Scientist: The target is an IS110 family transposase from Hyphomicrobiales, possibly a single domain of it: MTTGDRPELKPVNVGAAAIDIGSKMHMAAVNPACTDIPVRTFGTFTEDLHHLTDWFKACGVTSVAMESTGVYWIPVYEILEQRGFEVILVNARYAKNVPGRKSDVSDAAWLRQLHSYGLLRGSF

The starting binder is a nanobody, numbered sequentially along its chain: DVQLVESGGGSVQAGGSLRLSCAASGKTDSILMVGWFRQAPGKEREGVAAGFTALPKTYYADSVKGRFTVSLDNAENTVYLQMNSLKPEDTALYYCAAGEGLRSTPLRPRYYDYWGQGTQVTVSS

Co-folded model of the target and the binder:
Amino acid sequence: MTTGDRPELKPVNVGAAAIDIGSKMHMAAVNPACTDIPVRTFGTFTEDLHHLTDWFKACGVTSVAMESTGVYWIPVYEILEQRGFEVILVNARYAKNVPGRKSDVSDAAWLRQLHSYGLLRGSF
Amino acid sequence: DVQLVESGGGSVQAGGSLRLSCAASGKTDSILMVGWFRQAPGKEREGVAAGFTALPKTYYADSVKGRFTVSLDNAENTVYLQMNSLKPEDTALYYCAAGEGLRSTPLRPRYYDYWGQGTQVTVSS
């Protein structure tokens, strides 16, 4: 079934979200159908991470893909898992190599899009 | 690339113990997730235990909880599986696996990038 396998037909994971992990801030993306502002920046302190996860819950997020270098992802992973989200930390090289990315899409929005279509490692 | 070599398999009577080792070599600094899997003849490969290199979290299949312990020695690039109170149903070929990403549900074979050749564990009644 070739047409049923094409990612752009419909998302397989409507509750997909993504976070581009940074040392000073995180950029997070949710399903654009959930909110008029589907990409937001959050601080890195614990209170900021609670605001981020509250936002994810309000948007119906169930599964979060993260991309990071270094160790800044660890506090985010722990809070997300504690709050009941499925968490995926992707291989940094994988999302970069997936074709079809538009040049004006943020890294977080692109990662969420890949996640929503089941295009992250282990889905192909 | 990463190479994984398992050792420590063998035959043991039910109730006994074995300790499996998995030595990793190559570009191991990219590894975030390690796991043990097993496959009995005629069955699908299943997850047994897993852990992360960056934080002390471990995950176990329900069938082995309380009996098996996974541990990591990052300085020696070695992963261990301590298997206690072994049962005949634990008989299988045991594989070590490593991944460059990680997941909060790490007992799925498809999430792993590198695999060892396996070491046989046989538990007789």

Where does it sit?

Colleague: Binder CDR2 faces the target's helical W73, I74, Y77, E78 and E81. CDR3 runs along the target strand from E86 to V90 and reaches loop residue R121. All structures and binding effects here are model predictions, not experimental findings.

Scientist: The starting design is our incumbent. What does G101->R/S104->E in CDR3 do?

Colleague: Predicted binding is much weaker, with no reliable pose. Binder S104 originally packs against target Y77 and V87 and hydrogen-bonds to the V87 backbone. Glutamate may crowd that spot, while arginine at 101 could repel target R121.

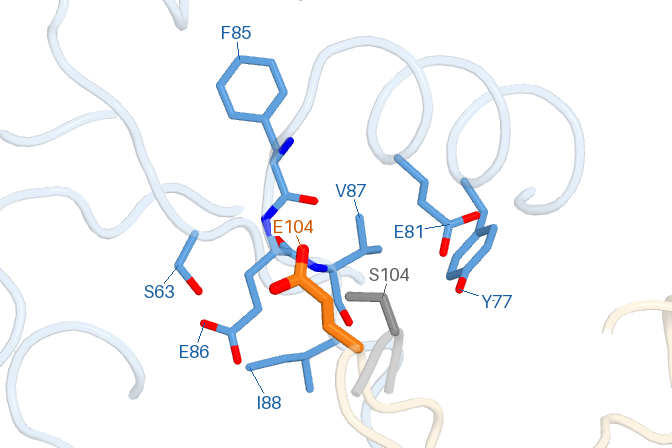
S104->E, overlaid on the earlier pose near target Y77 and V87, with the old side chain gray, the new one orange and target residues blue. Only one of the repeated predictions is pictured each time, with dashes for its possible hydrogen bonds; some don't hold up in repeat predictions, and the text doesn't count them.

Scientist: And L102->F/R110->W, also in CDR3?

Colleague: This candidate underperforms badly in silico and cannot be placed confidently. The incumbent's L102 touches target W73 and L89, pairing backbones with L89, while its R110 hydrogen-bonds to the target's G122 backbone. Either aromatic replacement might fit poorly.

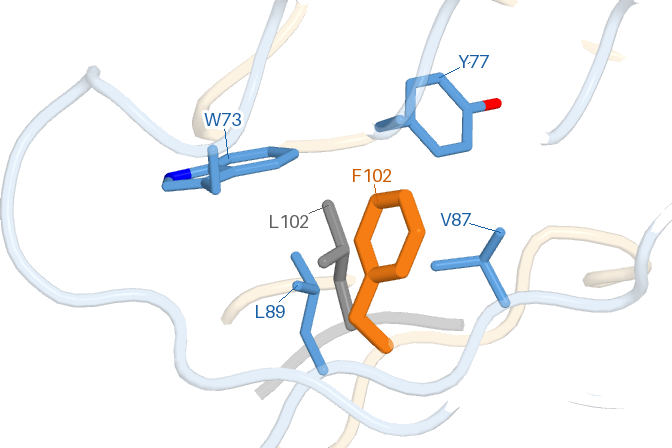
L102->F beside target W73, Y77, V87 and L89.

Scientist: What about L102->I/Y112->K?

Colleague: Predicted binding is sharply reduced, and the pose is uncertain. Isoleucine branches nearer the backbone than leucine, which may disturb the fit against target L89. Binder Y112 has no lasting target contact, but could support CDR3 itself.

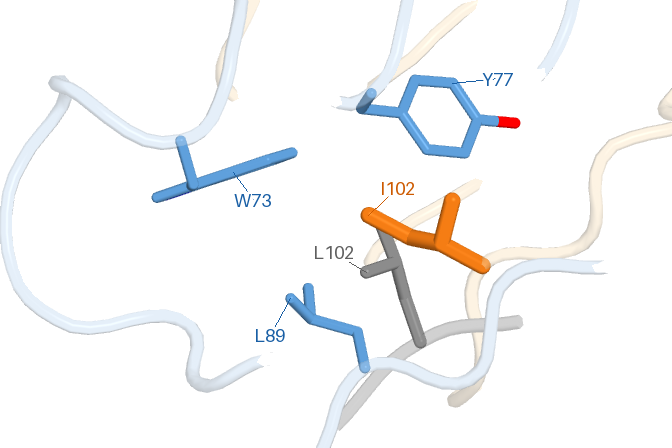
L102->I with target W73, Y77 and L89.

Scientist: How does G101->W/T105->R fare?

Colleague: Predicted binding is stronger, making this the incumbent. Binder G101 only grazes target L89, whereas tryptophan packs against I88, V90, Y94, L120 and R121. Binder R105 turns a faint contact with target E86 into a salt bridge, and binder R108 gains one too. Either nonpolar burial or charge pairing could outweigh the losses, which include binder E100's hydrogen bond to target N91.

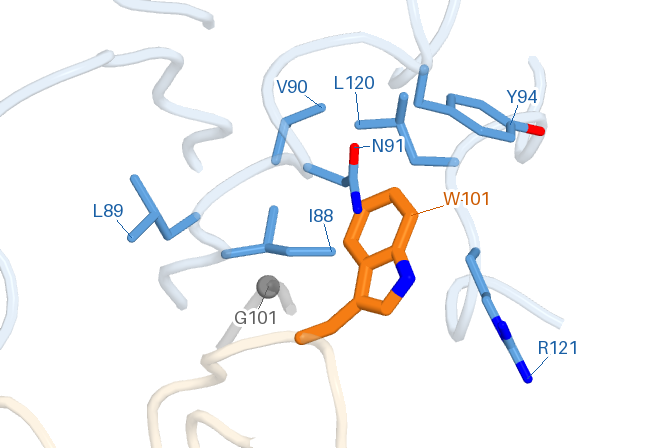
G101->W among target I88, V90, Y94, L120 and R121.

Scientist: Over in CDR2, what about L55->Y?

Colleague: The predicted effect is positive, and it carries forward. The binder's leucine rests against target I74 and Y77. Tyrosine contacts W73 and I74 and hydrogen-bonds to E78, which also gains a salt bridge from binder K57. A ring with a polar tip seems to suit this partly oily, partly acidic surface.

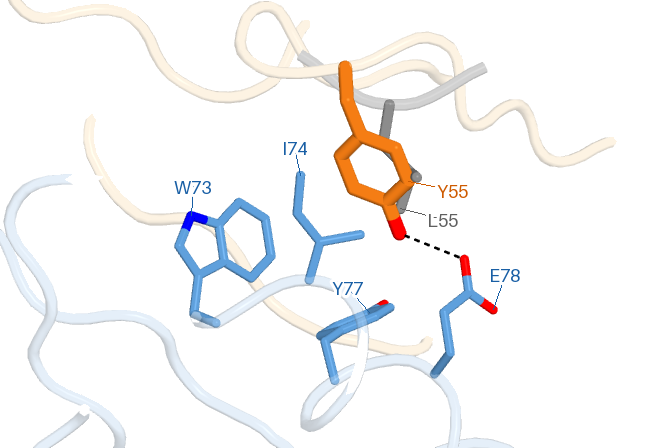
L55->Y against target W73, I74, Y77 and E78.

Scientist: What happens with R103->V in CDR3?

Colleague: Predicted binding is far weaker. Valine still touches target I88, but the arginine's hydrogen bond to the target's L120 backbone disappears, as does binder R105's salt bridge to target E86. A short, branched side chain may support this stretch poorly.

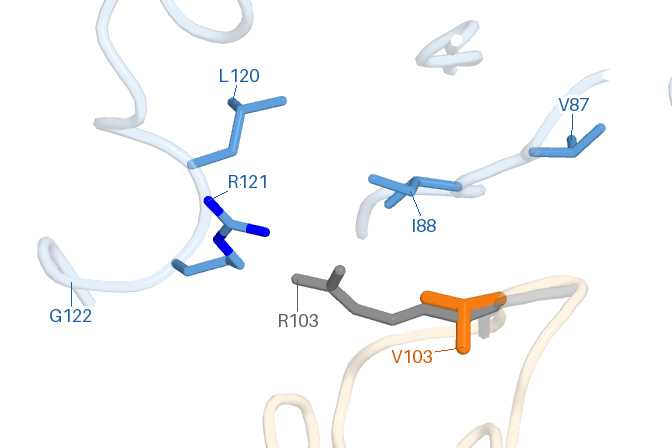
R103->V near target I88, L120 and R121.

Scientist: And Y55->R/R108->A?

Colleague: It falls far short of the incumbent in silico, without a dependable pose. Arginine could in principle pair with target E78, but the candidate gives up both the ring against target W73 and I74 and binder R108's salt bridge to target E86.

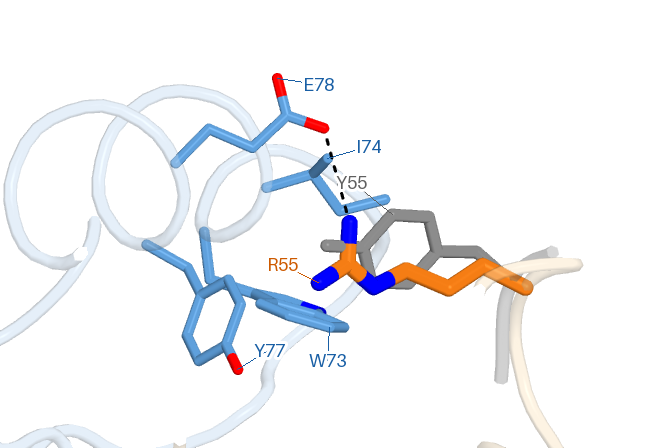
Y55->R beside target W73, I74 and E78.

Scientist: How about Y55->I/Y111->N?

Colleague: The predicted effect is strongly negative. Isoleucine keeps contact with target W73 and I74 but cannot hydrogen-bond to E78. In CDR3, asparagine loses binder Y111's light touch on target E86. Binder K57 newly contacts target Y77, apparently without compensating.

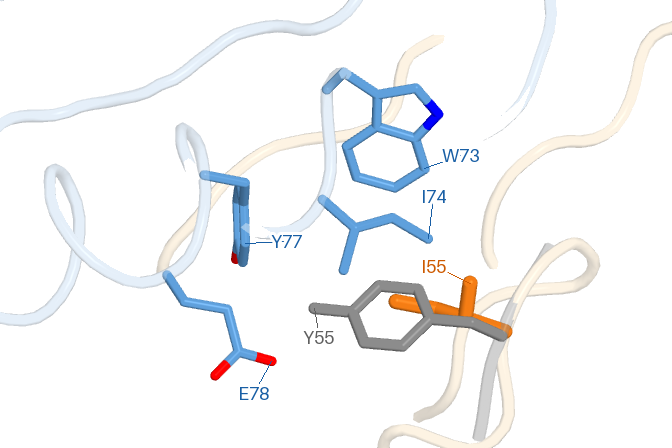
Y55->I with target W73, I74 and E78.

Scientist: What does Y55->G/R108->G give?

Colleague: Predicted binding is greatly reduced, and no convincing pose emerges. The binder side chains that reach target W73, I74, E78 and E86 from these positions are gone, and glycine may also loosen both loops.

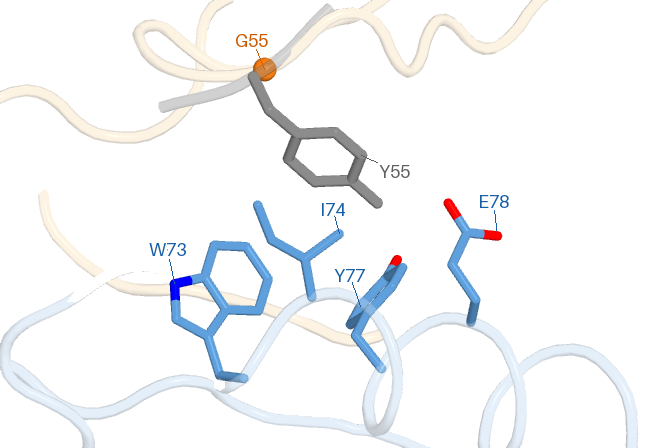
Y55->G, overlaid on the earlier pose beside target W73, I74 and E78.

Scientist: And E100->S/R105->D in CDR3?

Colleague: This candidate underperforms heavily in silico. Neither residue at binder position 100 holds a steady target contact. At 105, aspartate gives up the packing and salt bridge with target E86 and merely brushes E81. Negative charge near those glutamates is the likelier problem.

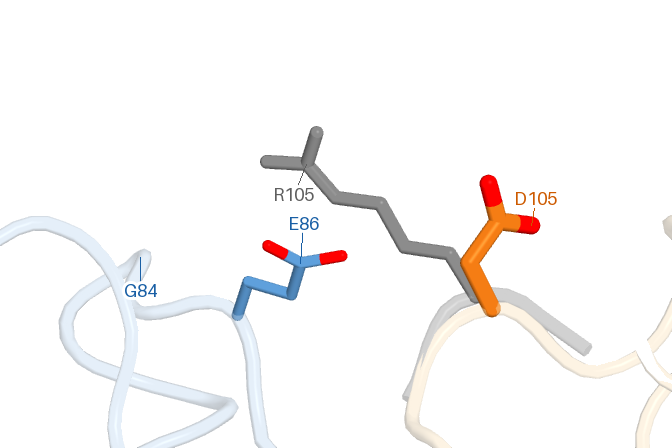
R105->D near target G84 and E86.

Scientist: What about W101->L/R103->Y?

Colleague: Predicted binding is improved, so it becomes the incumbent. Binder L101 keeps target I88, V90, L120 and R121, letting go of Y94 and G122. Binder Y103 packs against target I88 without arginine's backbone hydrogen bond. Target E86 loses its salt bridge with binder R105 and gains a hydrogen bond from binder Y111.

Those lost bonds also vanish with R103->V, so neither seems indispensable. A better nonpolar fit around target I88 is plausible, but neither mutation can take sole credit.

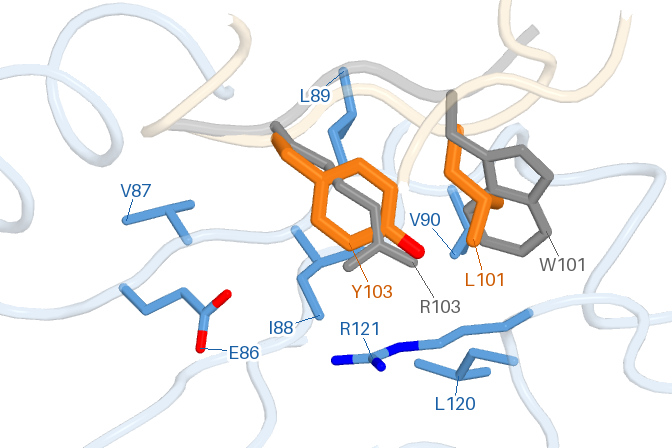
W101->L/R103->Y around target I88, V90, L120 and R121.

Scientist: Further along CDR3, what of Y111->T/D113->E?

Colleague: Predicted binding is much weaker, with the pose unresolved. Threonine is probably too short to reproduce binder Y111's hydrogen bond to target E86. Binder D113 has no persistent target contact in the incumbent, so its part is unclear.

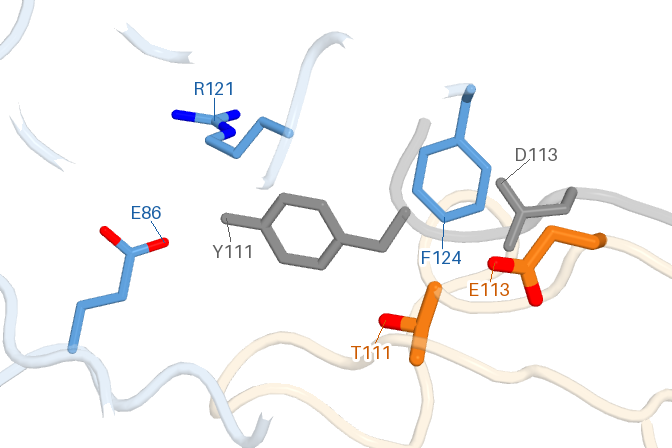
Y111->T/D113->E with target E86, R121 and F124.

Scientist: How does S104->T/R105->K do?

Colleague: The predicted effect is severely negative, and the binder has no trustworthy placement. Binder R105 now only skims target G84 and E86, whereas S104 lies against Y77 and bonds to the V87 backbone. Threonine's extra methyl may not fit there, though the lysine could contribute.

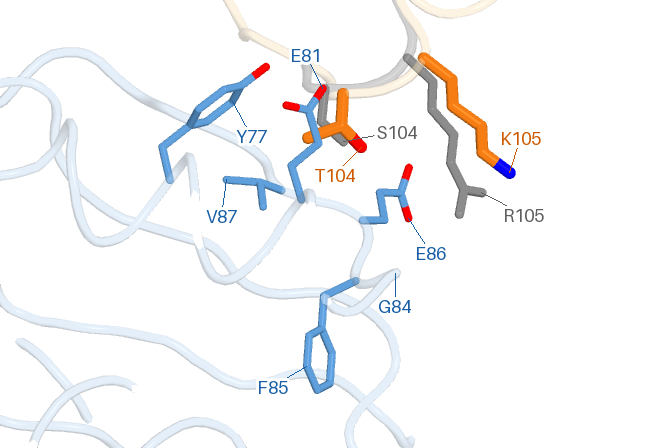
S104->T/R105->K near target Y77, G84, E86 and V87.

Scientist: And Y55->L/L101->E?

Colleague: It trails the incumbent by a wide margin in silico. Leucine at 55 keeps nonpolar contacts, but binder positions 55 and 57 lose their bonds to target E78, and Y111 loses its bond to target E86. Binder E101 gains a hydrogen bond to the target's N91 backbone and a salt bridge to R121, as binder D113 also does to R121, yet it abandons I88 and L120. The new polar contacts apparently cannot repay these losses.

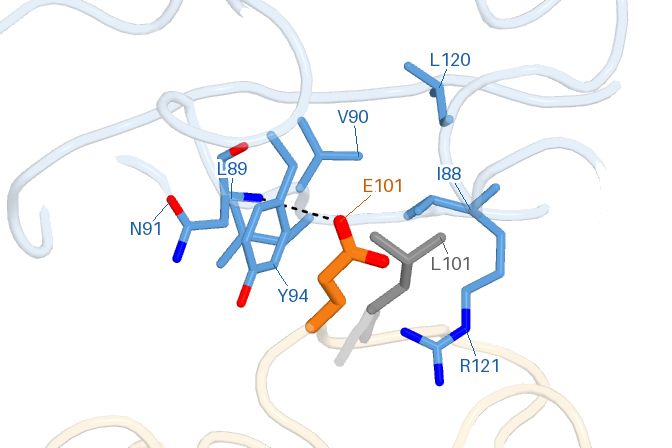
L101->E among target I88, V90, N91, L120 and R121.

Scientist: What about L101->F/L102->V?

Colleague: Predicted binding is steeply reduced. Binder F101 keeps leucine's partners and adds target Y94, and binder R108 regains its salt bridge to target E86. However, binder V102 holds only target L89, losing W73 and Y77, and binder Y55 stops packing against target E78. Since tryptophan is accommodated at 101, shortening 102 looks the likelier cause.

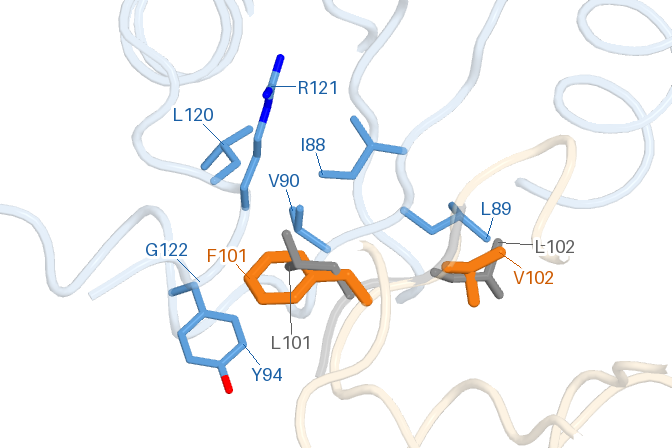
L101->F/L102->V with target I88, L89, V90, Y94 and L120.

Scientist: And E100->L?

Colleague: Predicted binding is essentially unchanged, and the incumbent stays. The binder's glutamate has no regular partner, while leucine touches target G122. That contact is probably too peripheral to matter.

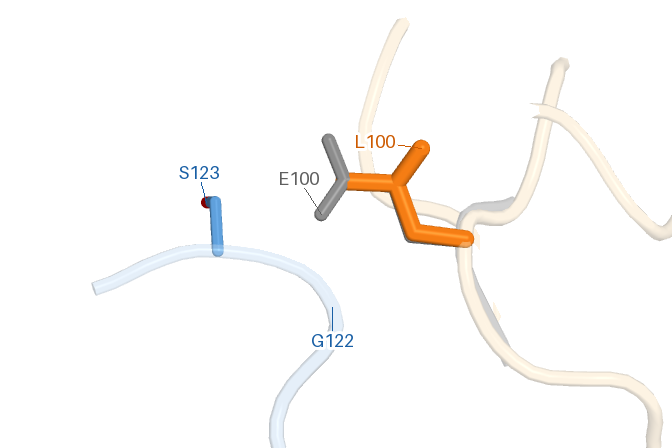
E100->L beside target G122 and S123.

Scientist: Which design comes out best overall?

Colleague: The one carrying L55->Y/G101->L/R103->Y/T105->R relative to the start. Its predicted binding is far stronger and its modelled interface is confident, despite binder R110 lying near the like-charged target R121. Its sequence is: DVQLVESGGGSVQAGGSLRLSCAASGKTDSILMVGWFRQAPGKEREGVAAGFTAYPKTYYADSVKGRFTVSLDNAENTVYLQMNSLKPEDTALYYCAAGELLYSRPLRPRYYDYWGQGTQVTVSS

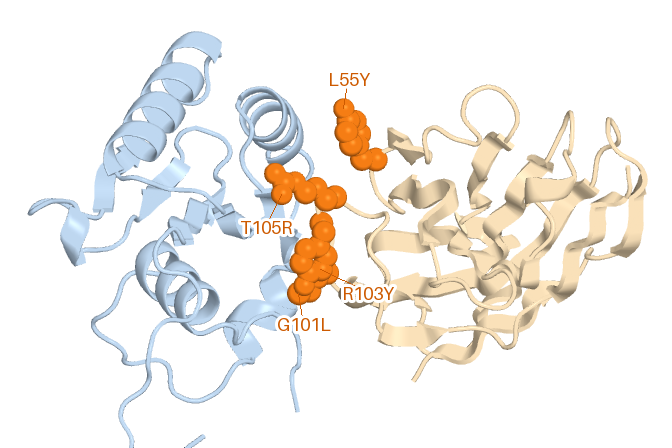
The final complex, with the target pale blue, the binder pale orange and side chains that differ from the start as orange spheres.

Scientist: So what does this target want from a binder?

Colleague: On the target helix, the predictions favor binder Y55, offering a ring to W73 and I74 and a hydroxyl to E78. Alongside it, binder F52 packs against target Y77, K57 pairs with target E78 and E81, and Y59 hydrogen-bonds to target Y77 and E81.

Along the target strand, they favor leucine at binder 102 and a small serine at 104, pairing backbones with target L89 and V87. Binder 101 suits a hydrophobic side chain over target I88, V90 and L120, best as leucine together with Y103. Near target E86, they favor keeping binder R105 and Y111.

They disfavor valine at binder 103 and, with less certainty because those mutations come in pairs, acids at 101, 104 or 105, replacing L102 or Y111, enlarging S104, and losing Y55.